Side-chain recognition between a minibinder and a fungal glutaredoxin-like protein

The target was a glutaredoxin-like protein from Sordariomycetes, or possibly one domain of it.

Target sequence: MFVTRRLLQACRITLFSRDTCGLCTQAKGVLSDVWDKRPFQYTEVDLAKPEFKHWKNLYDFDIPVIHISKSDTPEEDINKVGKAIKLMHRFTTEQVEAKMDQVEGV

Starting sequence of the 88-residue minibinder: GVKNIIRRAKRLLRSALKRLKKQKYSEYTPYNIAVVEENLAILDELEKSDSPTIRMELIAVLIELMEVLQSNEEVSKALTNMYKEAMQ

Here is the predicted structure of the unmutated complex.
């Protein structure tokens, strides 16, 4: 049995999106392709939900947005978004992998 | 008519612009603001125009705005409705 599970837990990717969003559907496809190659912890923030109104106010002109972080990082903090490693709008598998490399320190 | 659609588009863009100027942490905010402001200026001139191509010029503006602002559901839906009206 190989110990590749540590790499699987290295990154968390948080997707800020809404269901009726064509670019968001494309982004999910990109993330699926990356996951097949480099699994990561995945979480979604649905901007349609009232509890995420502060994220909607920040990102609803820019979705899809992803934050890439180490998987053991505390929950998303809107006051620290300036330092978040992120991609917005349209991004490729290569761009996602590059940000994952940055987070992992490689 | 066409000029009524122009006025509605201007109102929508002014509202969107107010919201965009409140966003502090988006890399795309300066770009979105620039496109909205440019198209507001175009719509201002179009509203004053007697151009026989005014409908087609309005349609071109609406198409660009739908592309740039597609991430925002409320704005995108309003622009799409105006586009459909302009095509009639």
């Amino acid at each position: 049995m190989f110990v590749t599970r540590r790499l699987l837990q290295a990154c968390r990717i948080t997707l800020f999106s809404r269901d009726t969003c064509g670019l968001c559907t494309q982004a999910k496809g990109v993330l699926s392709d990356v996951w097949d190659k480099r699994p990561f912890q995945y979480t979604e923030v649905d901007l349609a939900k009232p509890e995420f109104k502060h994220w909607k106010n920040l990102y609803d002109f820019d979705i899809p947005v992803i934050h890439i972080s180490k998987s053991d990082t505390p929950e998303e903090d809107i006051n620290k978004v300036g330092k978040a490693i992120k991609l917005m709008h349209r991004f490729t598998t290569e761009q996602v992998e590059a940000k994952m490399d940055q987070v992992e320190g490689v | 008519g066409v000029k009524n659609i122009i006025r509605r588009a201007k109102r929508l863009l002014r509202s969107a612009l107010k919201r965009l100027k409140k966003q502090k942490y988006s890399e795309y905010t300066p770009y979105n603001i620039a496109v909205v402001e440019e198209n507001l200026a175009i719509l201002d001139e179009l509203e004053k125009s007697d151009s026989p191509t005014i409908r087609m010029e309005l349609i071109a503006v609406l198409i660009e705005l739908m592309e740039v602002l597609q991430s925002n559901e409320e704005v995108s839906k309003a622009l799409t409705n105006m586009y459909k009206e302009a095509m009639q």

The site comprised a target loop bearing D60, F61, D62 and I63, the preceding helical residues K56 to L58, and outlying residues including R18, V81, M88 and H89. In the starting design, binder residues A16, L20, L69 and V75 were among those lying against target F61. Structures and binding outcomes alike were computed, and none was backed by experiment.

All mutations were in the binder. Each mutant was made from, and compared with, the best design up to that point, called the reference.

1. Given Q23→R and E74→W, the model expected diminished binding. In the reference, binder Q23 hydrogen-bonded to the backbone of target L58 and touched F61, while binder E74 formed a salt bridge with target K56. Tryptophan could not preserve that charge pair, but the mutant had no reliable placement on the target, so the cause remained uncertain. Neither mutation was kept.

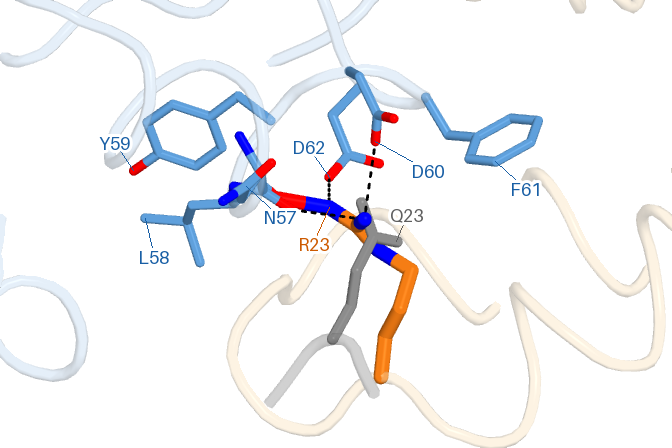
Q23→R is shown with the old side chain in gray, the new one in orange and target residues N57 to D62 in blue. Each close-up shows one of several predicted models, with close polar atoms joined by dashes; the text follows the consensus of the predictions, so the two can differ.

2. When Q23→N was modeled, the complex was greatly stabilized. The shorter amide kept the hydrogen bond to the backbone of target L58 but no longer rested on F61. Elsewhere, binder S71 gained a hydrogen bond to target H89, and binder N72 settled against target D60, suggesting that the benefit came from a small adjustment across the interface. This mutant became the reference.

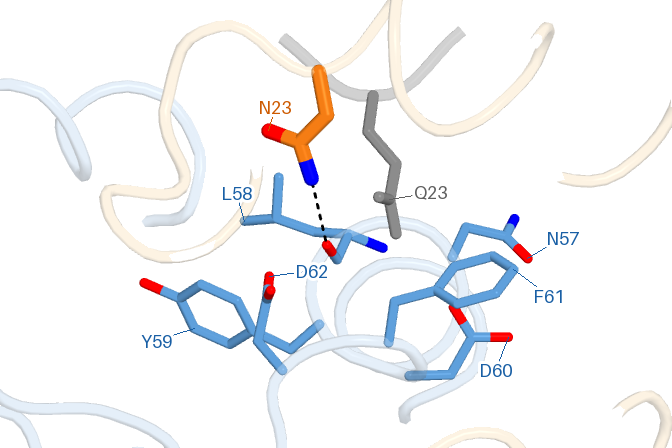
Q23→N is shown beside target L58, F61 and their neighbors.

3. Against the reference, the mutant carrying A16→V and N32→R was computed to be about equivalent. Binder V16 touched target F61 as alanine had. Binder N32 had only grazed the target, whereas R32 lay against target F61, hydrogen-bonded to its backbone and to H89, and formed a salt bridge with D62. These added contacts did not explain the unchanged outcome, and the pair was set aside.

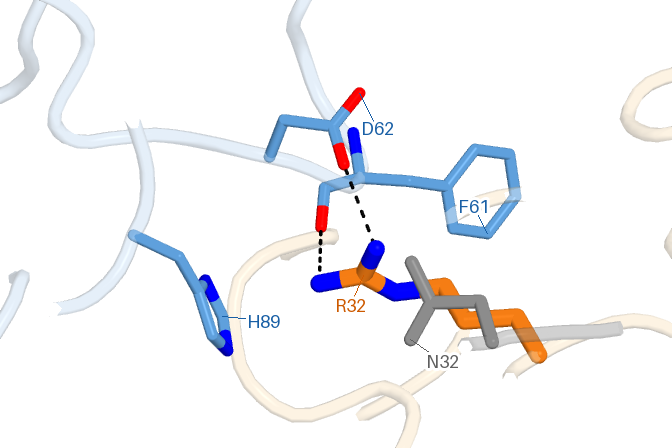
N32→R is shown with target F61, D62 and H89.

4. R19→F with N72→S was predicted to make a far looser binder. Binder R19 had paired with target D60 and hydrogen-bonded to the N57 backbone, while binder N72 had held D60 through both main chain and side chain. Both had also touched target F61. No dependable complex emerged, although removing a positive partner for the aspartate was a plausible cost.

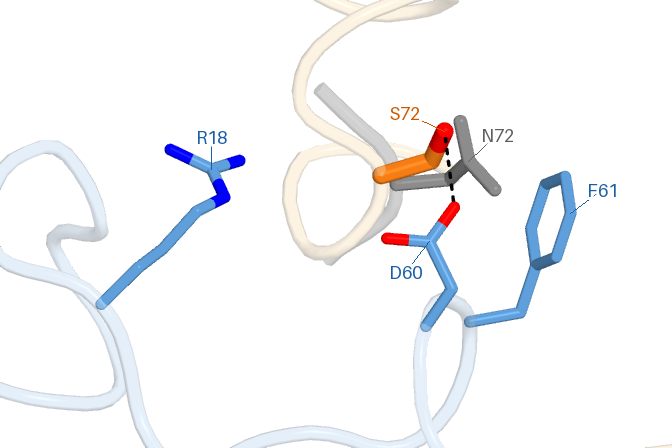
N72→S is shown with target R18, D60 and F61.

5. The R19→K and S71→F mutations severely compromised predicted affinity. Binder S71 had nestled against target F61 and I63, with hydrogen bonds to R18, H89 and the I63 backbone. A phenyl ring may have been too bulky there, and lysine may have replaced binder R19 poorly at target N57 and D60. The mutant could not be positioned with confidence, leaving both explanations open.

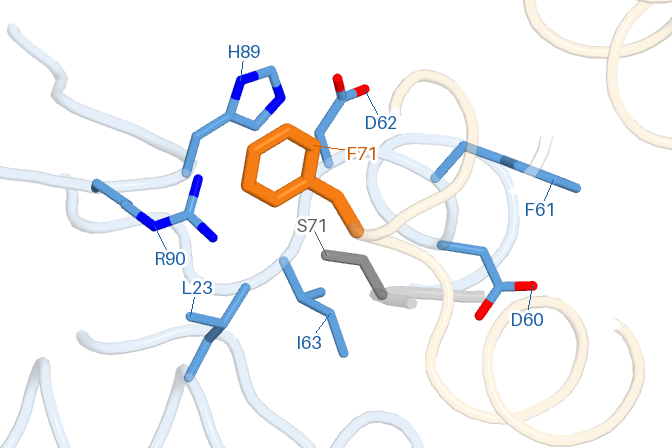
S71→F is shown among target residues including F61, I63 and H89.

6. Given T29→A and N32→R, the model expected greatly improved binding. Binder A29 gave up threonine's marginal contact with target D62, while binder R32 formed a salt bridge with that aspartate, lay against target F61 and hydrogen-bonded to its backbone. Binder E27 also came to rest on target M88. Since the arginine had brought no net gain alongside V16, either alanine at 29 helped to accommodate it or the valine had offset its benefit, or T29→A helped on its own account. Both mutations joined N23 in the new reference.

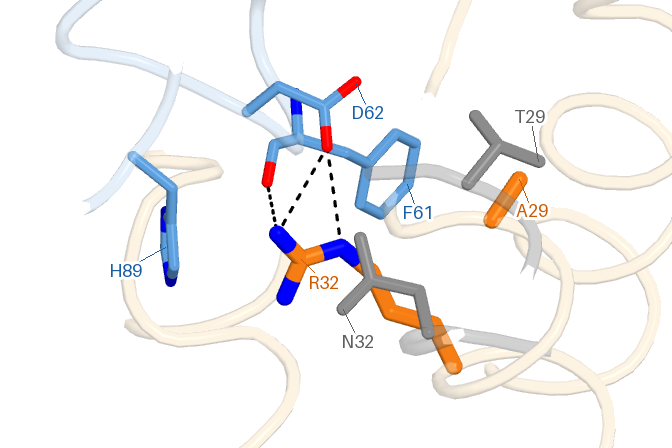
N32→R and T29→A are shown with target F61, D62 and H89.

7. When E37→K and S71→A were modeled, the complex was destabilized. Binder position 37 had no persistent target contact with either residue. Binder A71 kept its backbone hydrogen bond to target R18 and its packing against F61 and I63, but lost the D62 contact and the hydrogen bonds to H89 and the I63 backbone. The missing hydroxyl was the likelier cause, though the charge reversal may have acted indirectly.

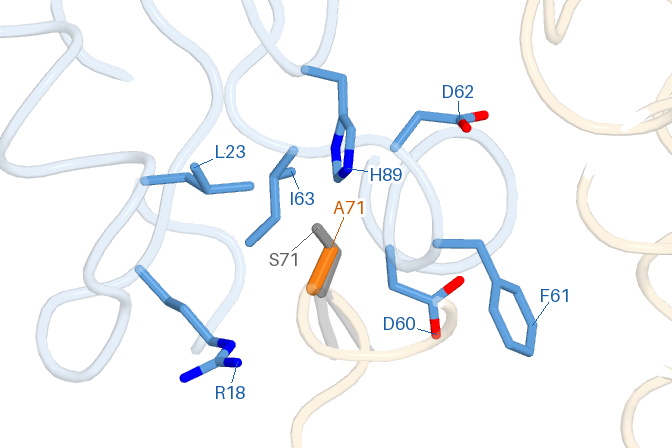
S71→A is shown with target residues including R18, I63 and H89.

8. The Y83→K mutant was computed to be roughly equivalent to the reference. Neither tyrosine nor lysine at this position in the binder's fourth helix engaged the target steadily, which probably explained why so different a side chain mattered so little. The mutation was not carried forward.

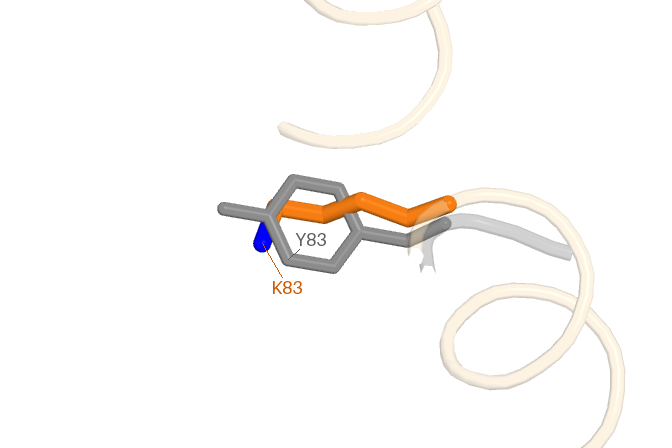
Y83→K is shown with no target residue near enough to be drawn.

9. R19→K with R32→K was predicted to make a looser binder. Binder K19 kept the salt bridge with target D60 but lost the bond to the N57 backbone. Binder K32 still bonded to the target F61 backbone and touched H89, but lost the D62 salt bridge and the packing against F61. Binder N23 gained a hydrogen bond to target D62, and binder Y25 left target L58. Positive charge alone thus seemed insufficient at one or both positions, perhaps because lysine lacks arginine's reach and broad hydrogen-bonding group.

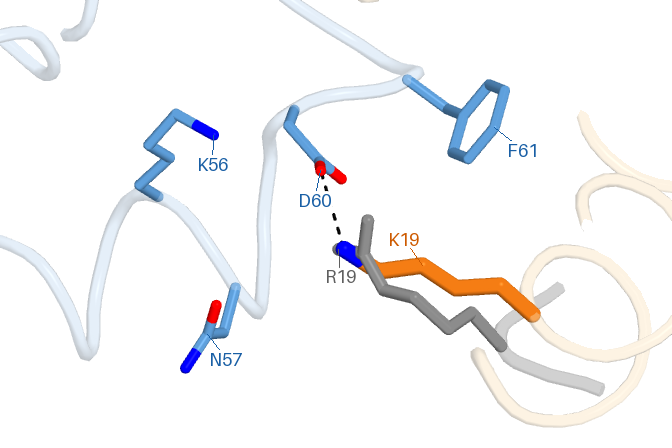
R19→K is shown with target K56, N57, D60 and F61.

10. The R19→K and S71→A mutations lowered predicted affinity. Here binder K19 retained only its contact with target F61, without links to N57 or D60. Binder A71 again lacked the hydrogen bonds to target I63 and H89, and binder Y25 lost contact with target L58. Packing around F61 apparently could not make up for the polar losses, although neither mutation's share was isolated.

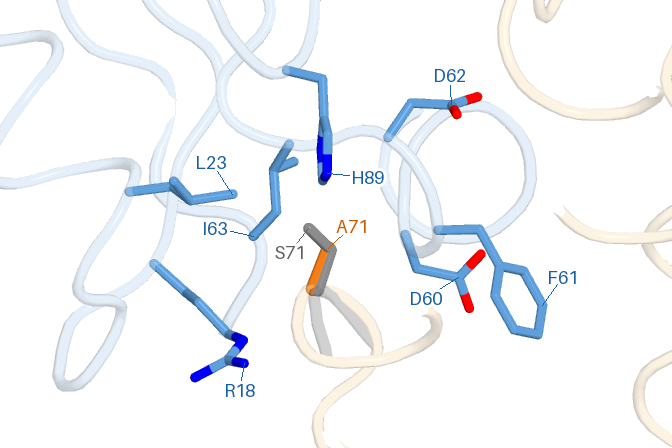
S71→A is shown beside target D60 to I63, R18, L23 and H89.

11. Given N23→D and E27→M, the model expected sharply diminished binding. In the reference, these binder loop residues had respectively hydrogen-bonded to the target L58 backbone and leaned on target M88. Aspartate lacks the amide's hydrogen-bond donor and would bring negative charge near target D62. That explanation was tentative, because no trustworthy bound arrangement was found and methionine may also have contributed.

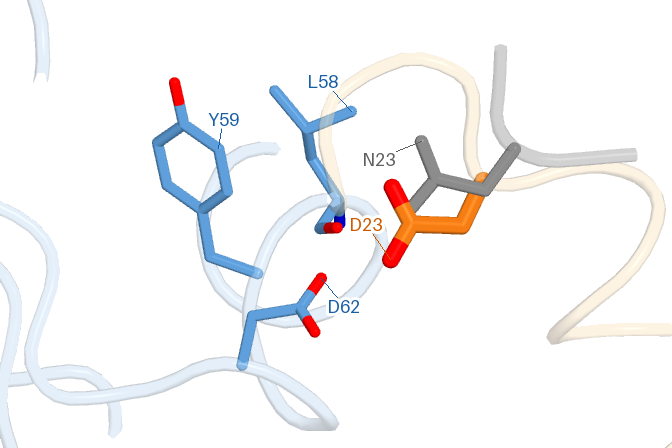
N23→D is laid onto the earlier design's pose beside target L58, Y59 and D62.

12. When S26→H and E74→Q were modeled, the complex was strongly destabilized. Binder S26 had hydrogen-bonded to target D62, and binder E74 had paired with target K56 while lying near the like-charged D60. Glutamine would remove attraction and repulsion together, and histidine might not fit where serine had. The mutant's position on the target was too uncertain to tell which mattered.

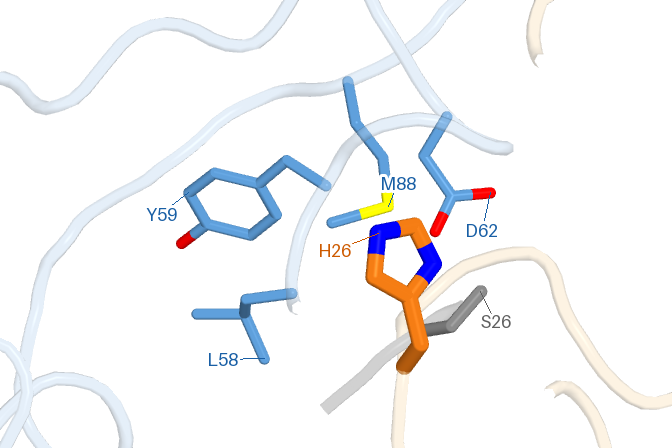
S26→H is laid onto the earlier design's pose beside target L58, Y59, D62 and M88.

13. Against the reference, the mutant carrying S26→N and E27→V was computed to be far worse. The replaced binder residues had supplied a hydrogen bond to target D62 and packing against M88, and again no reliable complex was obtained. Together with the preceding mutant, this suggested a need for a small side chain at 26, although a branched valine could also have disturbed the loop.

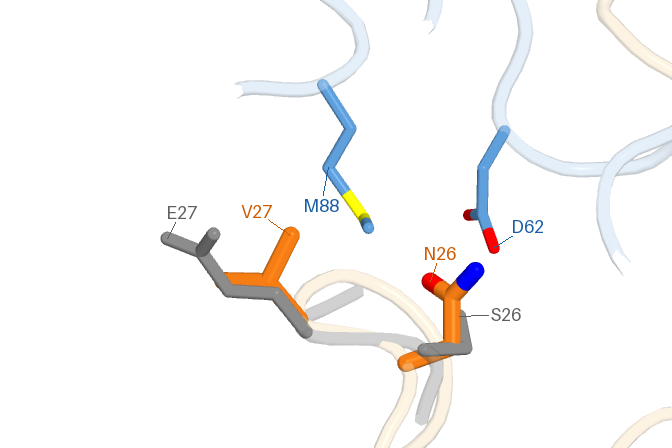
E27→V and S26→N are laid onto the earlier design's pose beside target D62 and M88.

14. Y25→N was predicted to loosen binding. The tyrosine in this binder loop had spanned target L58, V81 and G82, whereas asparagine reached only V81. As the sole mutation, it pointed to the value of a broad ring over this largely nonpolar patch.

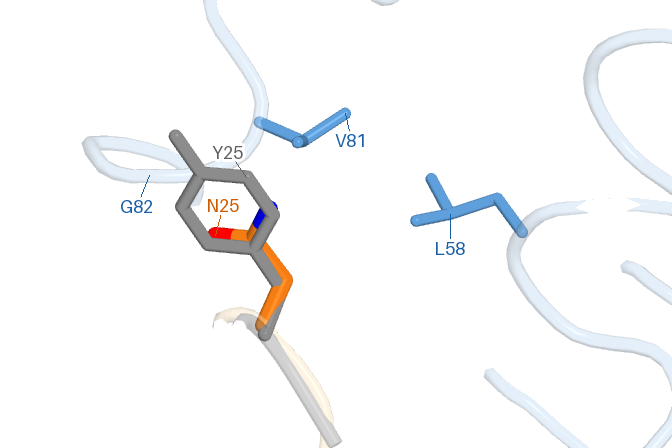
Y25→N is shown with target L58, V81 and G82.

15. The R19→K and R32→M mutations compromised predicted affinity. Both new side chains touched target F61, but the salt bridges to target D60 and D62 disappeared, as did the hydrogen bonds to the N57 and F61 backbones. Binder S71 also lost contact with target D62. Methionine appeared to imitate only the nonpolar stem of arginine, though its effect could not be separated from that of the lysine.

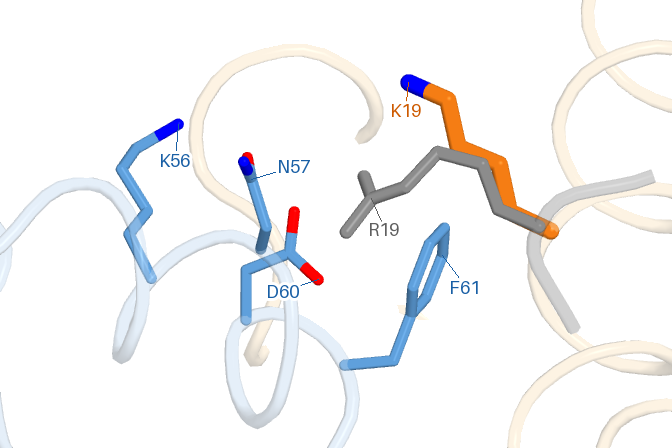
R19→K is shown facing target K56, N57, D60 and F61.

16. Given the reversion N23→Q, the model expected essentially unaltered binding. Glutamine hydrogen-bonded to the backbone of target N57 instead of L58. The large earlier advantage of asparagine therefore seemed to depend on context, perhaps fading once binder A29 and R32 were present. The reference retained N23.

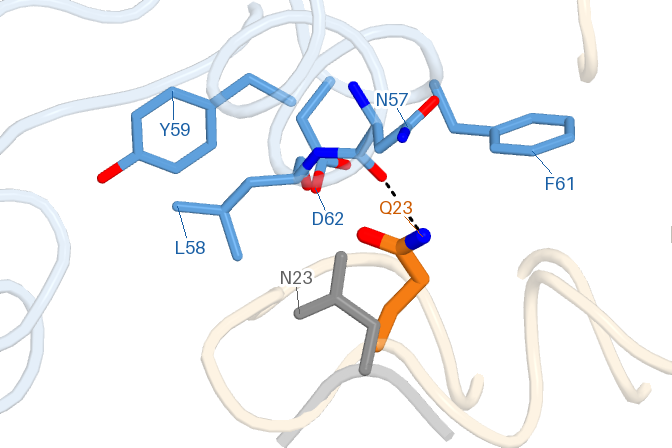
N23→Q is shown with target N57, L58, Y59, F61 and D62.

17. When N72→S was modeled alone, the complex was destabilized. Serine preserved the hydrogen bonds to target D60 and the contact with F61, but no longer fitted closely against D60. Binder R19 lost its bond to target N57, and binder Y25 and S71 lost their packing against target L58 and D62, respectively. Asparagine thus appeared to help seat the wider interface.

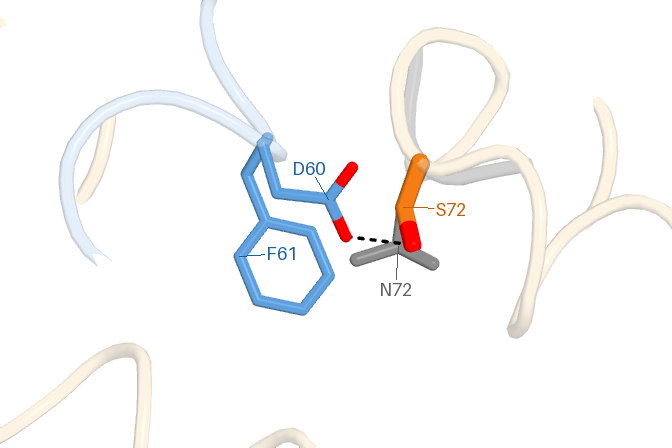
N72→S is shown with target D60 and F61.

18. The E27→A mutant was computed to be worse than the reference. Alanine in this binder loop touched target M88 as glutamate had, so the contacts offered no explanation. The glutamate was retained.

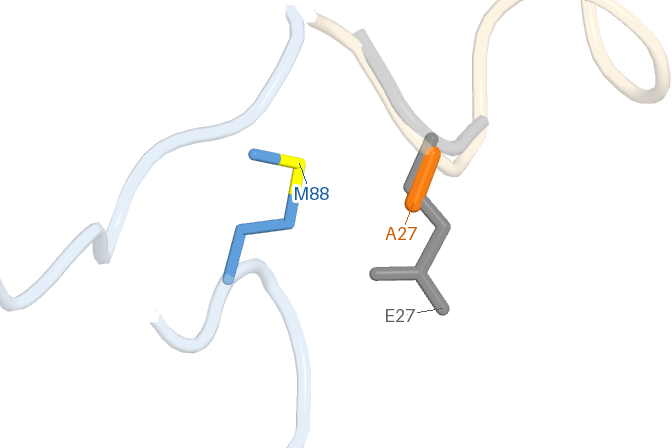
E27→A is shown with target M88.

The best design overall was mutant 6, which carried Q23→N, T29→A and N32→R. It was predicted to bind far better than the starting design, and its interface was modeled with confidence.

Final sequence: GVKNIIRRAKRLLRSALKRLKKNKYSEYAPYRIAVVEENLAILDELEKSDSPTIRMELIAVLIELMEVLQSNEEVSKALTNMYKEAMQ

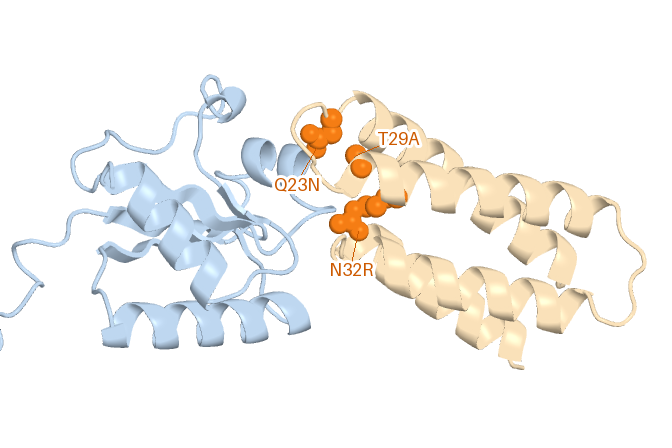
The whole final complex is shown with the target in pale blue, the binder in pale orange and the side chains that differ from the start as orange spheres.

The predictions favored a binder that surrounded target F61 with nonpolar surface, from binder A16, L20, L69 and V75, while satisfying the acidic residues on either side of it. Arginines at binder positions 19 and 32 suited both purposes, lying against the phenylalanine and pairing with target D60 and D62, respectively. Also favored in the binder were a small hydrogen-bonding serine at 71 beside target I63 and H89, asparagine at 72 against target D60, and tyrosine at 25 over target L58, V81 and G82. Binder position 23 accepted either neutral amide once A29 and R32 were in place, and glutamate was preferred to alanine at 27.

The clearest changes to avoid, each tested alone, were the smaller side chains tried at binder positions 25, 27 and 72. On the less direct evidence of paired mutations, the predictions also disfavored replacing either arginine, even with lysine, enlarging S26 or S71, removing the S71 hydroxyl, placing a charge at 23, or giving up the glutamate at 74 that paired with target K56.